A binder for this site on the small subunit of 2-halobenzoate 1,2-dioxygenase, from Alphaproteobacteria, has to satisfy several kinds of chemistry at once. Strand backbone offers hydrogen bonds, aromatic rings and leucines offer nonpolar surface, and among them lie hydroxyls and charges that are costly to bury without a partner. The structures here are models, so every effect on binding drawn from them is a prediction, not a measurement.

The target sequence is: MTPTKEELIQFVLHECRLLDDCEYEQWLDLFLEDGMYWMPLDYQTEEEKLTTSLFYEDKLLLDTRIRRYAGDRTFSQQPKSRCQHLLQTPMVDSVDETKNEYKLYTPFQYVEYRLGETQTFSGWMRHTLSILDNKLKIKQKRIDLINSDAAHRSIQLFI

The starting design, a 94-residue minibinder, is: GSLEIFPVKLKSLKELEEFIEKLEKSGLRIIEVTIMLGNLLPDFLDVPSEEGIPYVVIRAVDKKDPNEHYVYLVAIDGLKKIEKEIYELYRKIR

Backbone model:
């Protein structure tokens, strides 16, 4: 089944909505088993390997981070962090049915509120999606920050 | 699959080279080396996690059971000054 342009766009909007609603298990389920979450330090890099990244996490690492965050809320009485994604309408950059790859480009602003402080990040999301069992899945979510090479405070949640 | 995460403190590139050799001799295959600045594991004992302190992240699998994954979060003194050498070392072992 070939996804429509609207279905591709709605997938990206839904993916970020899950993060805003803190639905991390549903969010993680959107990833292929070999899917990757990648925030490179150099926003111009084409090389995934042998480069420094802010985040470079497969599904196992993402799950570990989700469980540790859930444990912090369960074990300690720390205030809950919140986030918001503001997206421009996702744009379909390419459709390659032969490779089972559908690429989208989405300018964004992300806000994270933690312990009384707000951090804002801006940049571009690049989704590579694939079809598995008639469902869209994430093969790679790449996040390029405008200031990716600047000093950053920690990011607790997910852009 | 299964994944275990181990914090590691090392003092130098030489200690990292020795550590990598030890991993390979112990029946592991290194499949990924990257440097991450994110707050991956803020509550990990003896490993600083604030302010985007860089870590070398070494991903390995058991040669006899590739579904068993091991992640070594390596804090190294002066990591920012030696990151090119770390990637050159990894390139050699691929």
């Amino acid at each position: 089944m070939t996804p429509t342009k609207e279905e591709l766009i709605q997938f990206v909007l839904h993916e970020c909505r899950l993060l805003d609603d803190c639905e991390y298990e549903q969010w993680l389920d959107l990833f292929l088993e070999d899917g990757m979450y990648w925030m490179p330090l150099d926003y111009q890099t084409e090389e995934e390997k042998l480069t420094t990244s802010l985040f470079y996490e497969d599904k196992l690492l993402l799950d570990t981070r989700i469980r540790r965050y859930a444990g912090d809320r369960t074990f300690s009485q720390q205030p809950k962090s919140r986030c918001q994604h503001l997206l421009q309408t996702p744009m379909v950059d390419s459709v390659d049915e032969t490779k089972n790859e559908y690429k989208l480009y989405t300018p964004f602003q992300y806000v994270e509120y933690r312990l009384g402080e707000t951090q804002t990040f801006s940049g571009w999301m690049r989704h590579t999606l694939s079809i598995l069992d008639n469902k869209l899945k994430i093969k790679q979510k790449r996040i390029d920050l405008i200031n990716s090479d600047a000093a950053h405070r920690s990011i607790q949640l997910f852009i | 699959g299964s994944l275990e995460i181990f914090p590691v403190k090392l003092k130098s590139l030489k200690e990292l080279e020795e550590f990598i050799e030890k991993l390979e001799k112990s029946g592991l295959r290194i499949i990924e080396v990257t440097i991450m600045l994110g707050n991956l594991l803020p509550d990990f004992l003896d490993v600083p996690s604030e302010e985007g302190i860089p870590y070398v992240v070494i991903r390995a699998v058991d040669k006899k059971d590739p579904n068993e994954h091991y992640v070594y979060l390596v804090a190294i003194d002066g990591l920012k000054k030696i990151e090119k050498e770390i990637y050159e070392l990894y390139r050699k072992i691929r």

At the outset, the binder's second strand and the loop after it pair with the backbone of target Ser53 and Leu54. Its first strand lies against a target helix, and its second helix meets the target loop around Thr51. Each design alters the running best, initially this starting sequence, and is compared with it. Changes are always to the binder, and the target's residues are labeled as such.

Design 1 combines Asn39→Phe and Asp43→Asn, and predicted binding is essentially unchanged. Both sit in the loop after the second strand. Asn39 touched target Ser154, while the ring also reaches target Leu54, Phe55, His152 and Arg153. Asn43 removes a negative charge near target Asp72 and meets target Phe75. The lapse of Ile5's contact with target Thr64 may offset these attractive features. Neither change is kept.

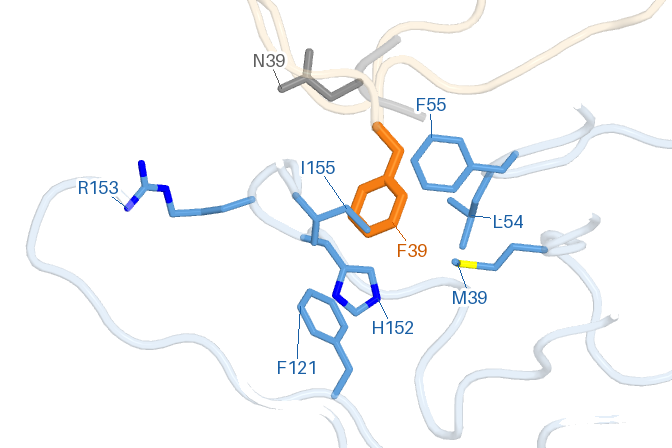
Asn39→Phe near target Leu54, Phe55, His152 and Arg153, with the old binder laid onto the new pose, the old side chain gray, the new one orange and target residues blue. Dashes in these pictures mark polar contacts in a single prediction; the discussion ignores those that don't recur across predictions.

Design 2 makes Glu32→Phe, Asn39→Val, Leu40→Ala and Glu51→Tyr, for a predicted gain. On the second strand, Phe32 gives up the glutamate's hydrogen bond to target Tyr56 but stays against it, plausibly a good setting for another ring. In the loop, Val39 still touches target Ser154, and Ala40 meets target Phe55 where the leucine met target Glu57. Position 51 only grazes the target either way. The credit cannot be divided, and all four changes enter the running best.

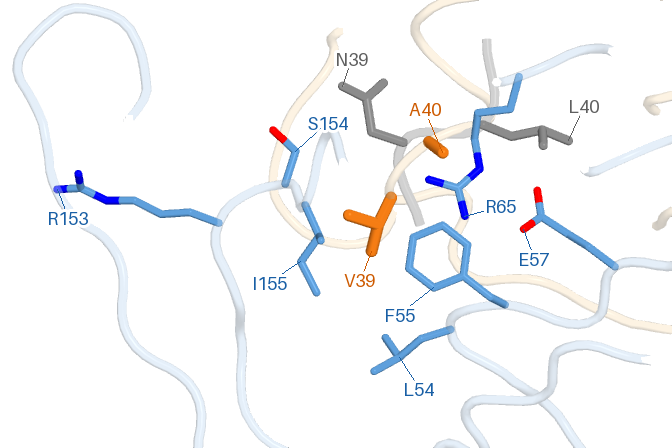
Asn39→Val and Leu40→Ala among target Leu54, Phe55, Glu57 and Ser154.

With Met36→Gln and Leu37→Val, design 3 yields a predicted gain. Gln36, on the second strand, lies against target Phe55 and Tyr56 as the methionine did, and its amide adds a hydrogen bond to the backbone of target Tyr56. The shorter Val37 loses touch with target Leu41 and Thr52 but retains target Leu54 and the backbone bond to target Ser53. Gly38 recovers its backbone bond to target Leu54, and Glu83 bonds to target Thr52. Better hydrogen bonding along this edge is a likely explanation, and both changes are carried forward.

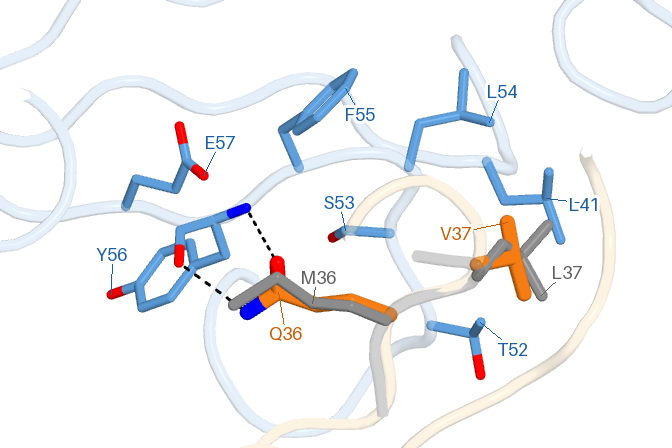
Met36→Gln and Leu37→Val beside target Ser53, Leu54, Phe55 and Tyr56.

Design 4 tries Thr34→Ala and Pro48→Thr and suffers a large predicted loss. Ala34 still touches target Tyr56, loop position 48 has no lasting contact in either form, and Leu3 slips off target Leu61. These differences hardly explain so large an effect. Branched threonine favors strands and proline stiffens loops, so the binder's own shape may have suffered. The pair is discarded.

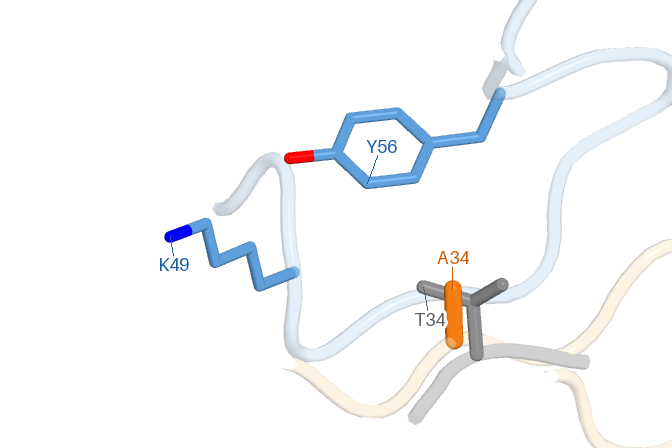
Thr34→Ala near target Lys49 and Tyr56.

Leu41→Gln and Arg59→Gln give design 5 a predicted loss. Arg59, on the third strand, formed a salt bridge with target Asp58. Glutamine keeps a hydrogen bond there but lacks the complementary charge, a likely cost. Loop position 41 makes no sustained target contact before or after, although it could contribute indirectly. The running best stands.

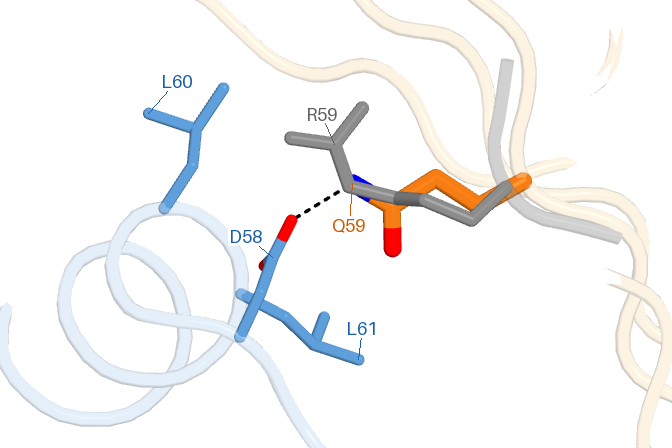
Arg59→Gln beside target Asp58, Leu60 and Leu61.

Design 6 carries Phe44→Tyr, Tyr51→Pro, Glu83→Ile and Tyr87→Phe, and the result is a predicted loss. On the second helix, Phe87 still rests against target Leu50 and Thr51, but without a hydroxyl it forfeits the hydrogen bonds to target Thr51 and Thr52. Ile83 likewise cannot bond to target Thr52. In the loop, Tyr44 leaves target Arg68, and Pro51 trades target Ala151 for target His152 and Arg153. Gly38's backbone bond also disappears. The missing polar contacts are plausible causes, and none of the changes is retained.

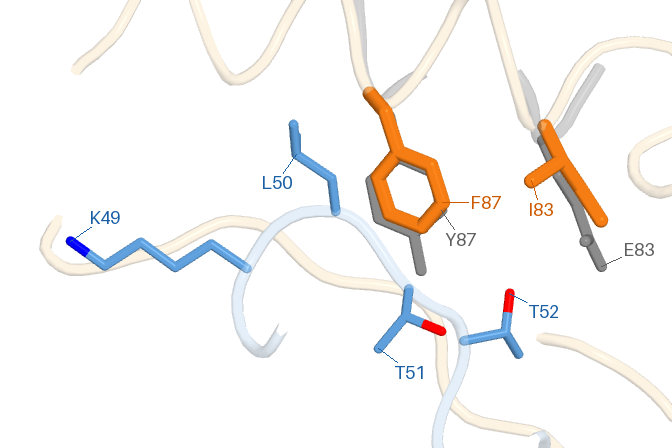
Tyr87→Phe and Glu83→Ile beside target Leu50, Thr51 and Thr52.

In design 7, Val47→Met, Tyr51→Phe, Arg59→Gln and Glu83→Arg bring a large predicted loss. The binder cannot be placed reliably, so only the old contacts can be read. Val47 skimmed target Arg114, Tyr51 touched target Ala151, Arg59 paired with target Asp58, and Glu83 bonded to target Thr52. Removing one charge and reversing another may be responsible, and the set is dropped.

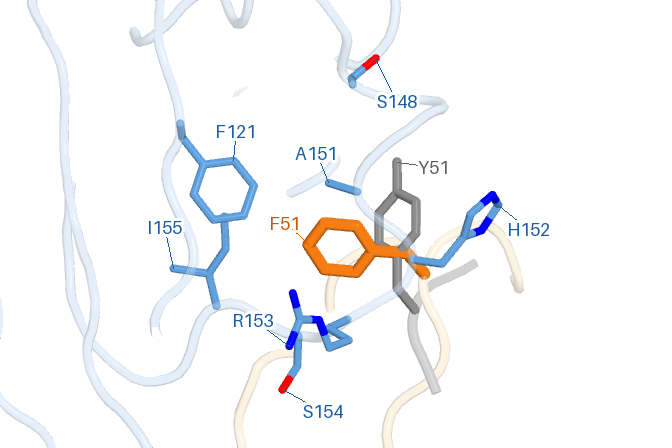
Tyr51→Phe near target Ala151, His152, Arg153 and Ser154.

Design 8 pairs Ile5→Glu with Gly38→Ser, at a large predicted loss. Ile5, on the first strand, lay against target Thr64. The glutamate does not hold that contact, and nearby Leu3 leaves target Leu60 and Leu61. Ser38 preserves the backbone bond to target Leu54 and adds contact with target Phe55. The damage therefore appears to center on the first strand, where a charge probably suits the nonpolar patch poorly, though the serine cannot be cleared. Both are left behind.

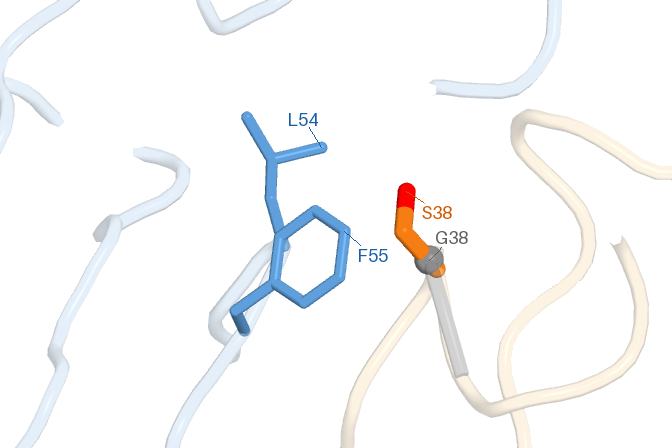
Gly38→Ser next to target Leu54 and Phe55.

For design 9, Phe32→Tyr with Glu83→Ile, the outcome is a predicted loss. Tyr32 stays against target Tyr56 and adds a hydrogen bond to target Asp58, but Ile83 gives up the bond to target Thr52, and Gln36 parts from target Phe55. Ile83 was also in design 6, which casts suspicion on it without isolating it. The running best is unaltered.

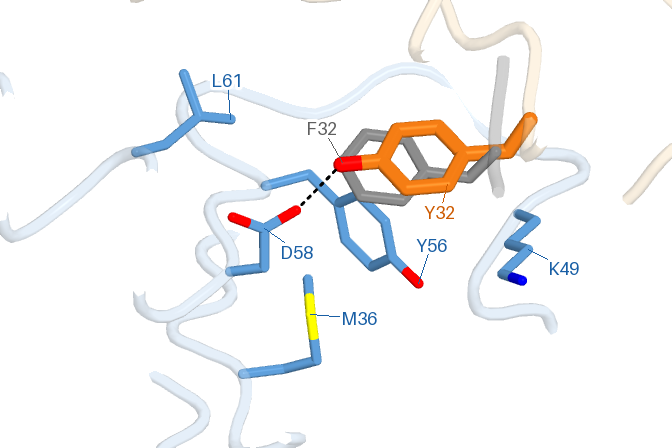
Phe32→Tyr near target Met36, Tyr56 and Asp58.

Design 10 introduces Gly1→Ser and Val71→Ala, producing a predicted gain. At the amino terminus, serine makes firmer contact with target Leu60 than glycine did. On the fourth strand, alanine largely withdraws from target Leu61, which the valine touched. Less bulk there may let the binder settle against the helix, but the contacts do not establish this. Both changes join the running best.

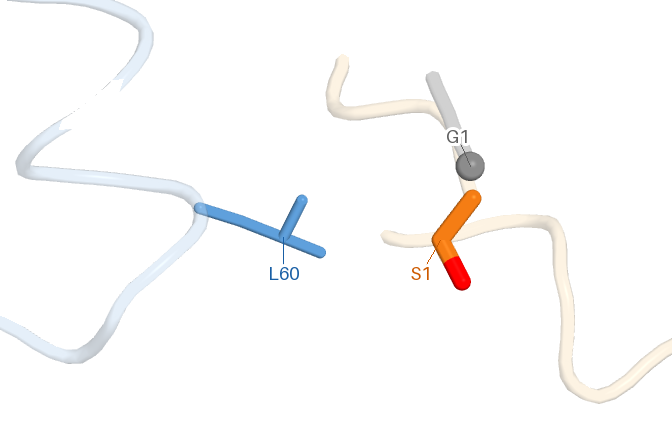
Gly1→Ser beside target Leu60.

Ser1→Tyr, Ile5→Leu, Ser49→Lys and Ala71→Arg make up design 11, a large predicted loss. No dependable binding arrangement emerges. Previously Ser1 met target Leu60 and Ile5 met target Thr64, while Ser49 and Ala71 only brushed target Arg153 and Leu61, respectively. A long, charged arginine facing a leucine is one reasonable suspect among the four. All are set aside.

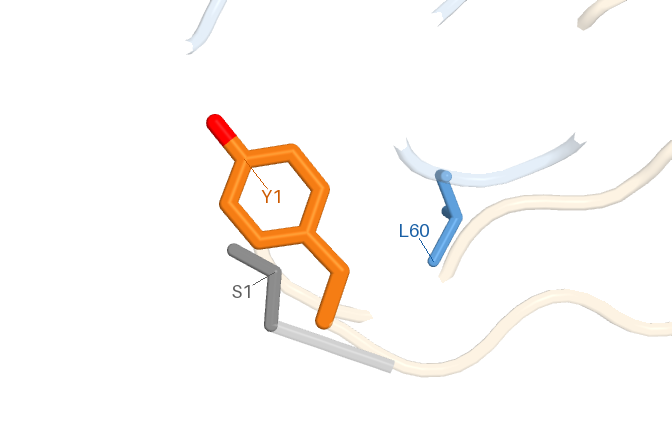
Ser1→Tyr beside target Leu60.

Design 12 tests Ser26→Glu and Tyr87→Arg and shows a predicted loss. Position 26, on the first helix, has no regular target contact in either form. Arg87 touches target Leu50 and bonds to its backbone, but abandons the tyrosine's contacts with target Thr51 and Thr52. Together with design 6, this suggests that the loop favors a ring and a hydroxyl in one side chain. Neither change survives.

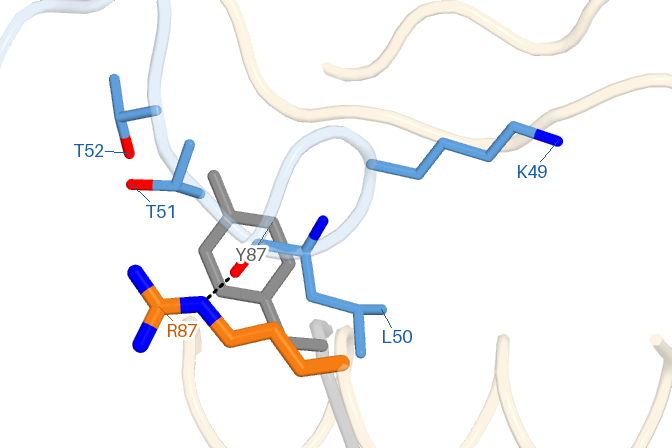
Tyr87→Arg beside target Leu50, Thr51 and Thr52.

A predicted loss follows Ile35→Trp and Glu83→Ser in design 13. Trp35, on the second strand, keeps the isoleucine's contact with target Thr52 and backbone bond to target Ser53. Its neighbors shift, however: Gln36 leaves target Phe55 and Tyr56 for target Ser53, and Val37 leaves target Leu41. The bulky ring may disturb the strand's fit. Ser83 loses what was by now only a faint contact with target Thr52. The pair is not adopted.

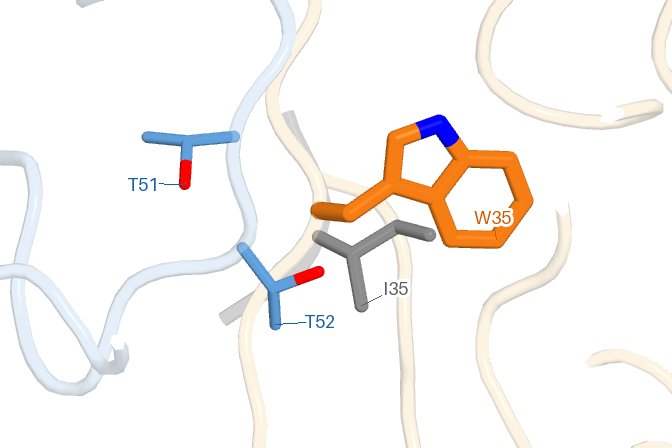
Ile35→Trp beside target Thr51 and Thr52.

Design 14 makes Val33→Ile and Leu73→Phe and registers a predicted gain. Position 33, on the second strand, merely skims target Lys49 in both forms. On the fourth strand, Phe73 reaches target Leu61, which the leucine did not reliably touch, and elsewhere Tyr51 picks up target Ser154. Covering a leucine with an aromatic ring is the most evident benefit, although it is not tested alone. This becomes the running best.

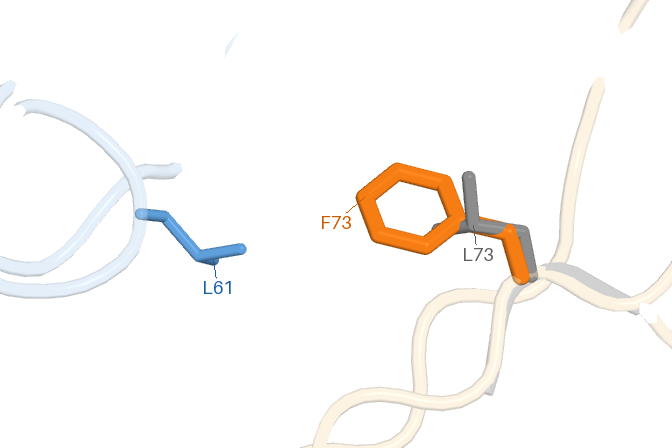
Leu73→Phe next to target Leu61.

Design 15, with Ile35→Val and Leu41→Ser, incurs a predicted loss. Val35 preserves the contacts with target Thr52 and Ser53, and Ser41 makes only glancing new ones, including with target Arg65. Yet Gln36 loses target Phe55, and both Val37's contact and Gly38's backbone bond with target Leu54 vanish. As in design 13, resizing position 35 coincides with disruption along the strand. As in design 5, a polar residue at 41 may also unsettle the loop. Both are rejected.

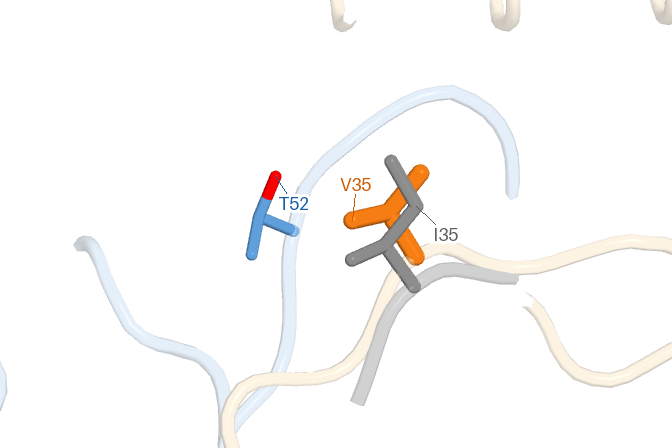
Ile35→Val beside target Thr52.

Ala40→His and Arg94→Gln earn design 16 a predicted gain. Neither residue at loop position 40 holds a target contact here, and the carboxyl-terminal residue only shifts from grazing target Glu47 and Leu50 to grazing target Lys49. Pro42 does acquire a backbone hydrogen bond to target Arg68. The loop may be better positioned, but direct contacts explain little. Both changes pass into the running best.

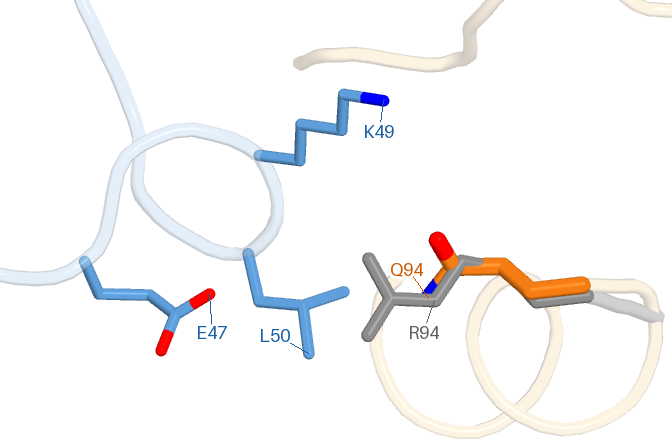
Arg94→Gln near target Glu47, Lys49 and Leu50.

Design 17 combines Leu3→Val, Phe32→Val, Ile33→Glu and Val39→Met, with a large predicted loss. The binder shifts on the target. Val3 retains target Leu60 and Leu61, and Glu33 gives up only a marginal contact, but Val32 loses the ring's contacts with target Met36, Tyr56 and Asp58. Met39 reaches far beyond the valine into a mostly nonpolar patch that includes target Phe121, Leu145 and Ile155. Meanwhile the backbone bonds from Gly38 to target Leu54 and from Pro42 to target Arg68 break. The new burial apparently cannot repay these losses, and the changes are not kept.

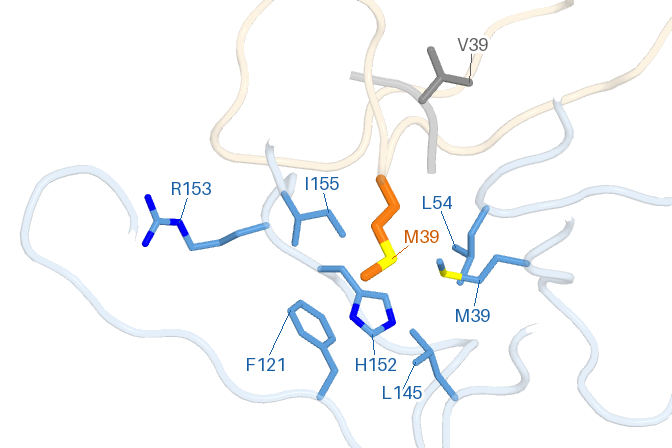
Val39→Met among target Leu54, Phe121, Leu145 and Ile155, with the old binder laid onto the new pose.

The best overall is design 16, a large predicted gain over the start, with a confidently modeled interface. It accumulates the changes of designs 2, 3, 10, 14 and 16, with histidine superseding alanine at position 40.

Its sequence is: SSLEIFPVKLKSLKELEEFIEKLEKSGLRIIFITIQVGVHLPDFLDVPSEYGIPYVVIRAVDKKDPNEHYAYFVAIDGLKKIEKEIYELYRKIQ

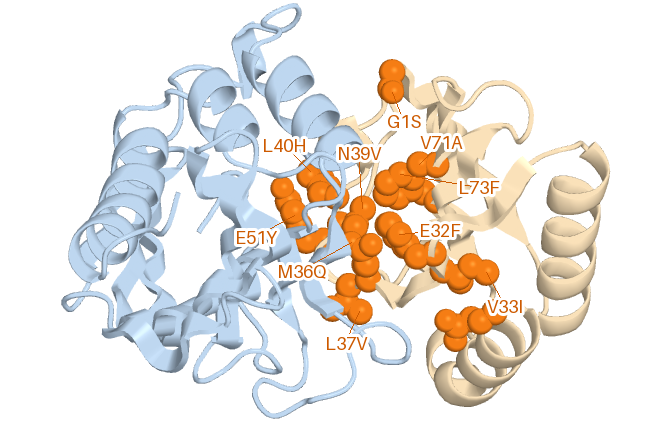
The final complex, with the target pale blue, the binder pale orange and side chains that differ from the start shown as orange spheres.

For this target, the predictions favor a binder that pairs its backbone with target Ser53 and Leu54, here through Ile35, Val37 and Gly38. Beside that pairing they favor an aromatic Phe32 and a branched Thr34 against target Tyr56, and an amide at Gln36 to reach its backbone. The helical patch of target Leu60, Leu61 and Thr64 suits nonpolar side chains such as Leu3, Ile5, Phe44 and Phe73, with small residues at positions 1 and 71. Polar groups belong where they have partners: Arg59 with target Asp58, Asp46 and the loop backbone with target Arg68, Glu83 with target Thr52, and the hydroxyl of Tyr87 with target Thr51 and Thr52.

Because changes always came in groups, these preferences remain inferences. With that limit, the predictions argue against adding charge opposite the helical patch, resizing Ile35, making Leu41 polar, or stripping the polar groups from positions 59, 83 and 87. They also give no reason to pursue extra contact at position 39 at the expense of the backbone pairing.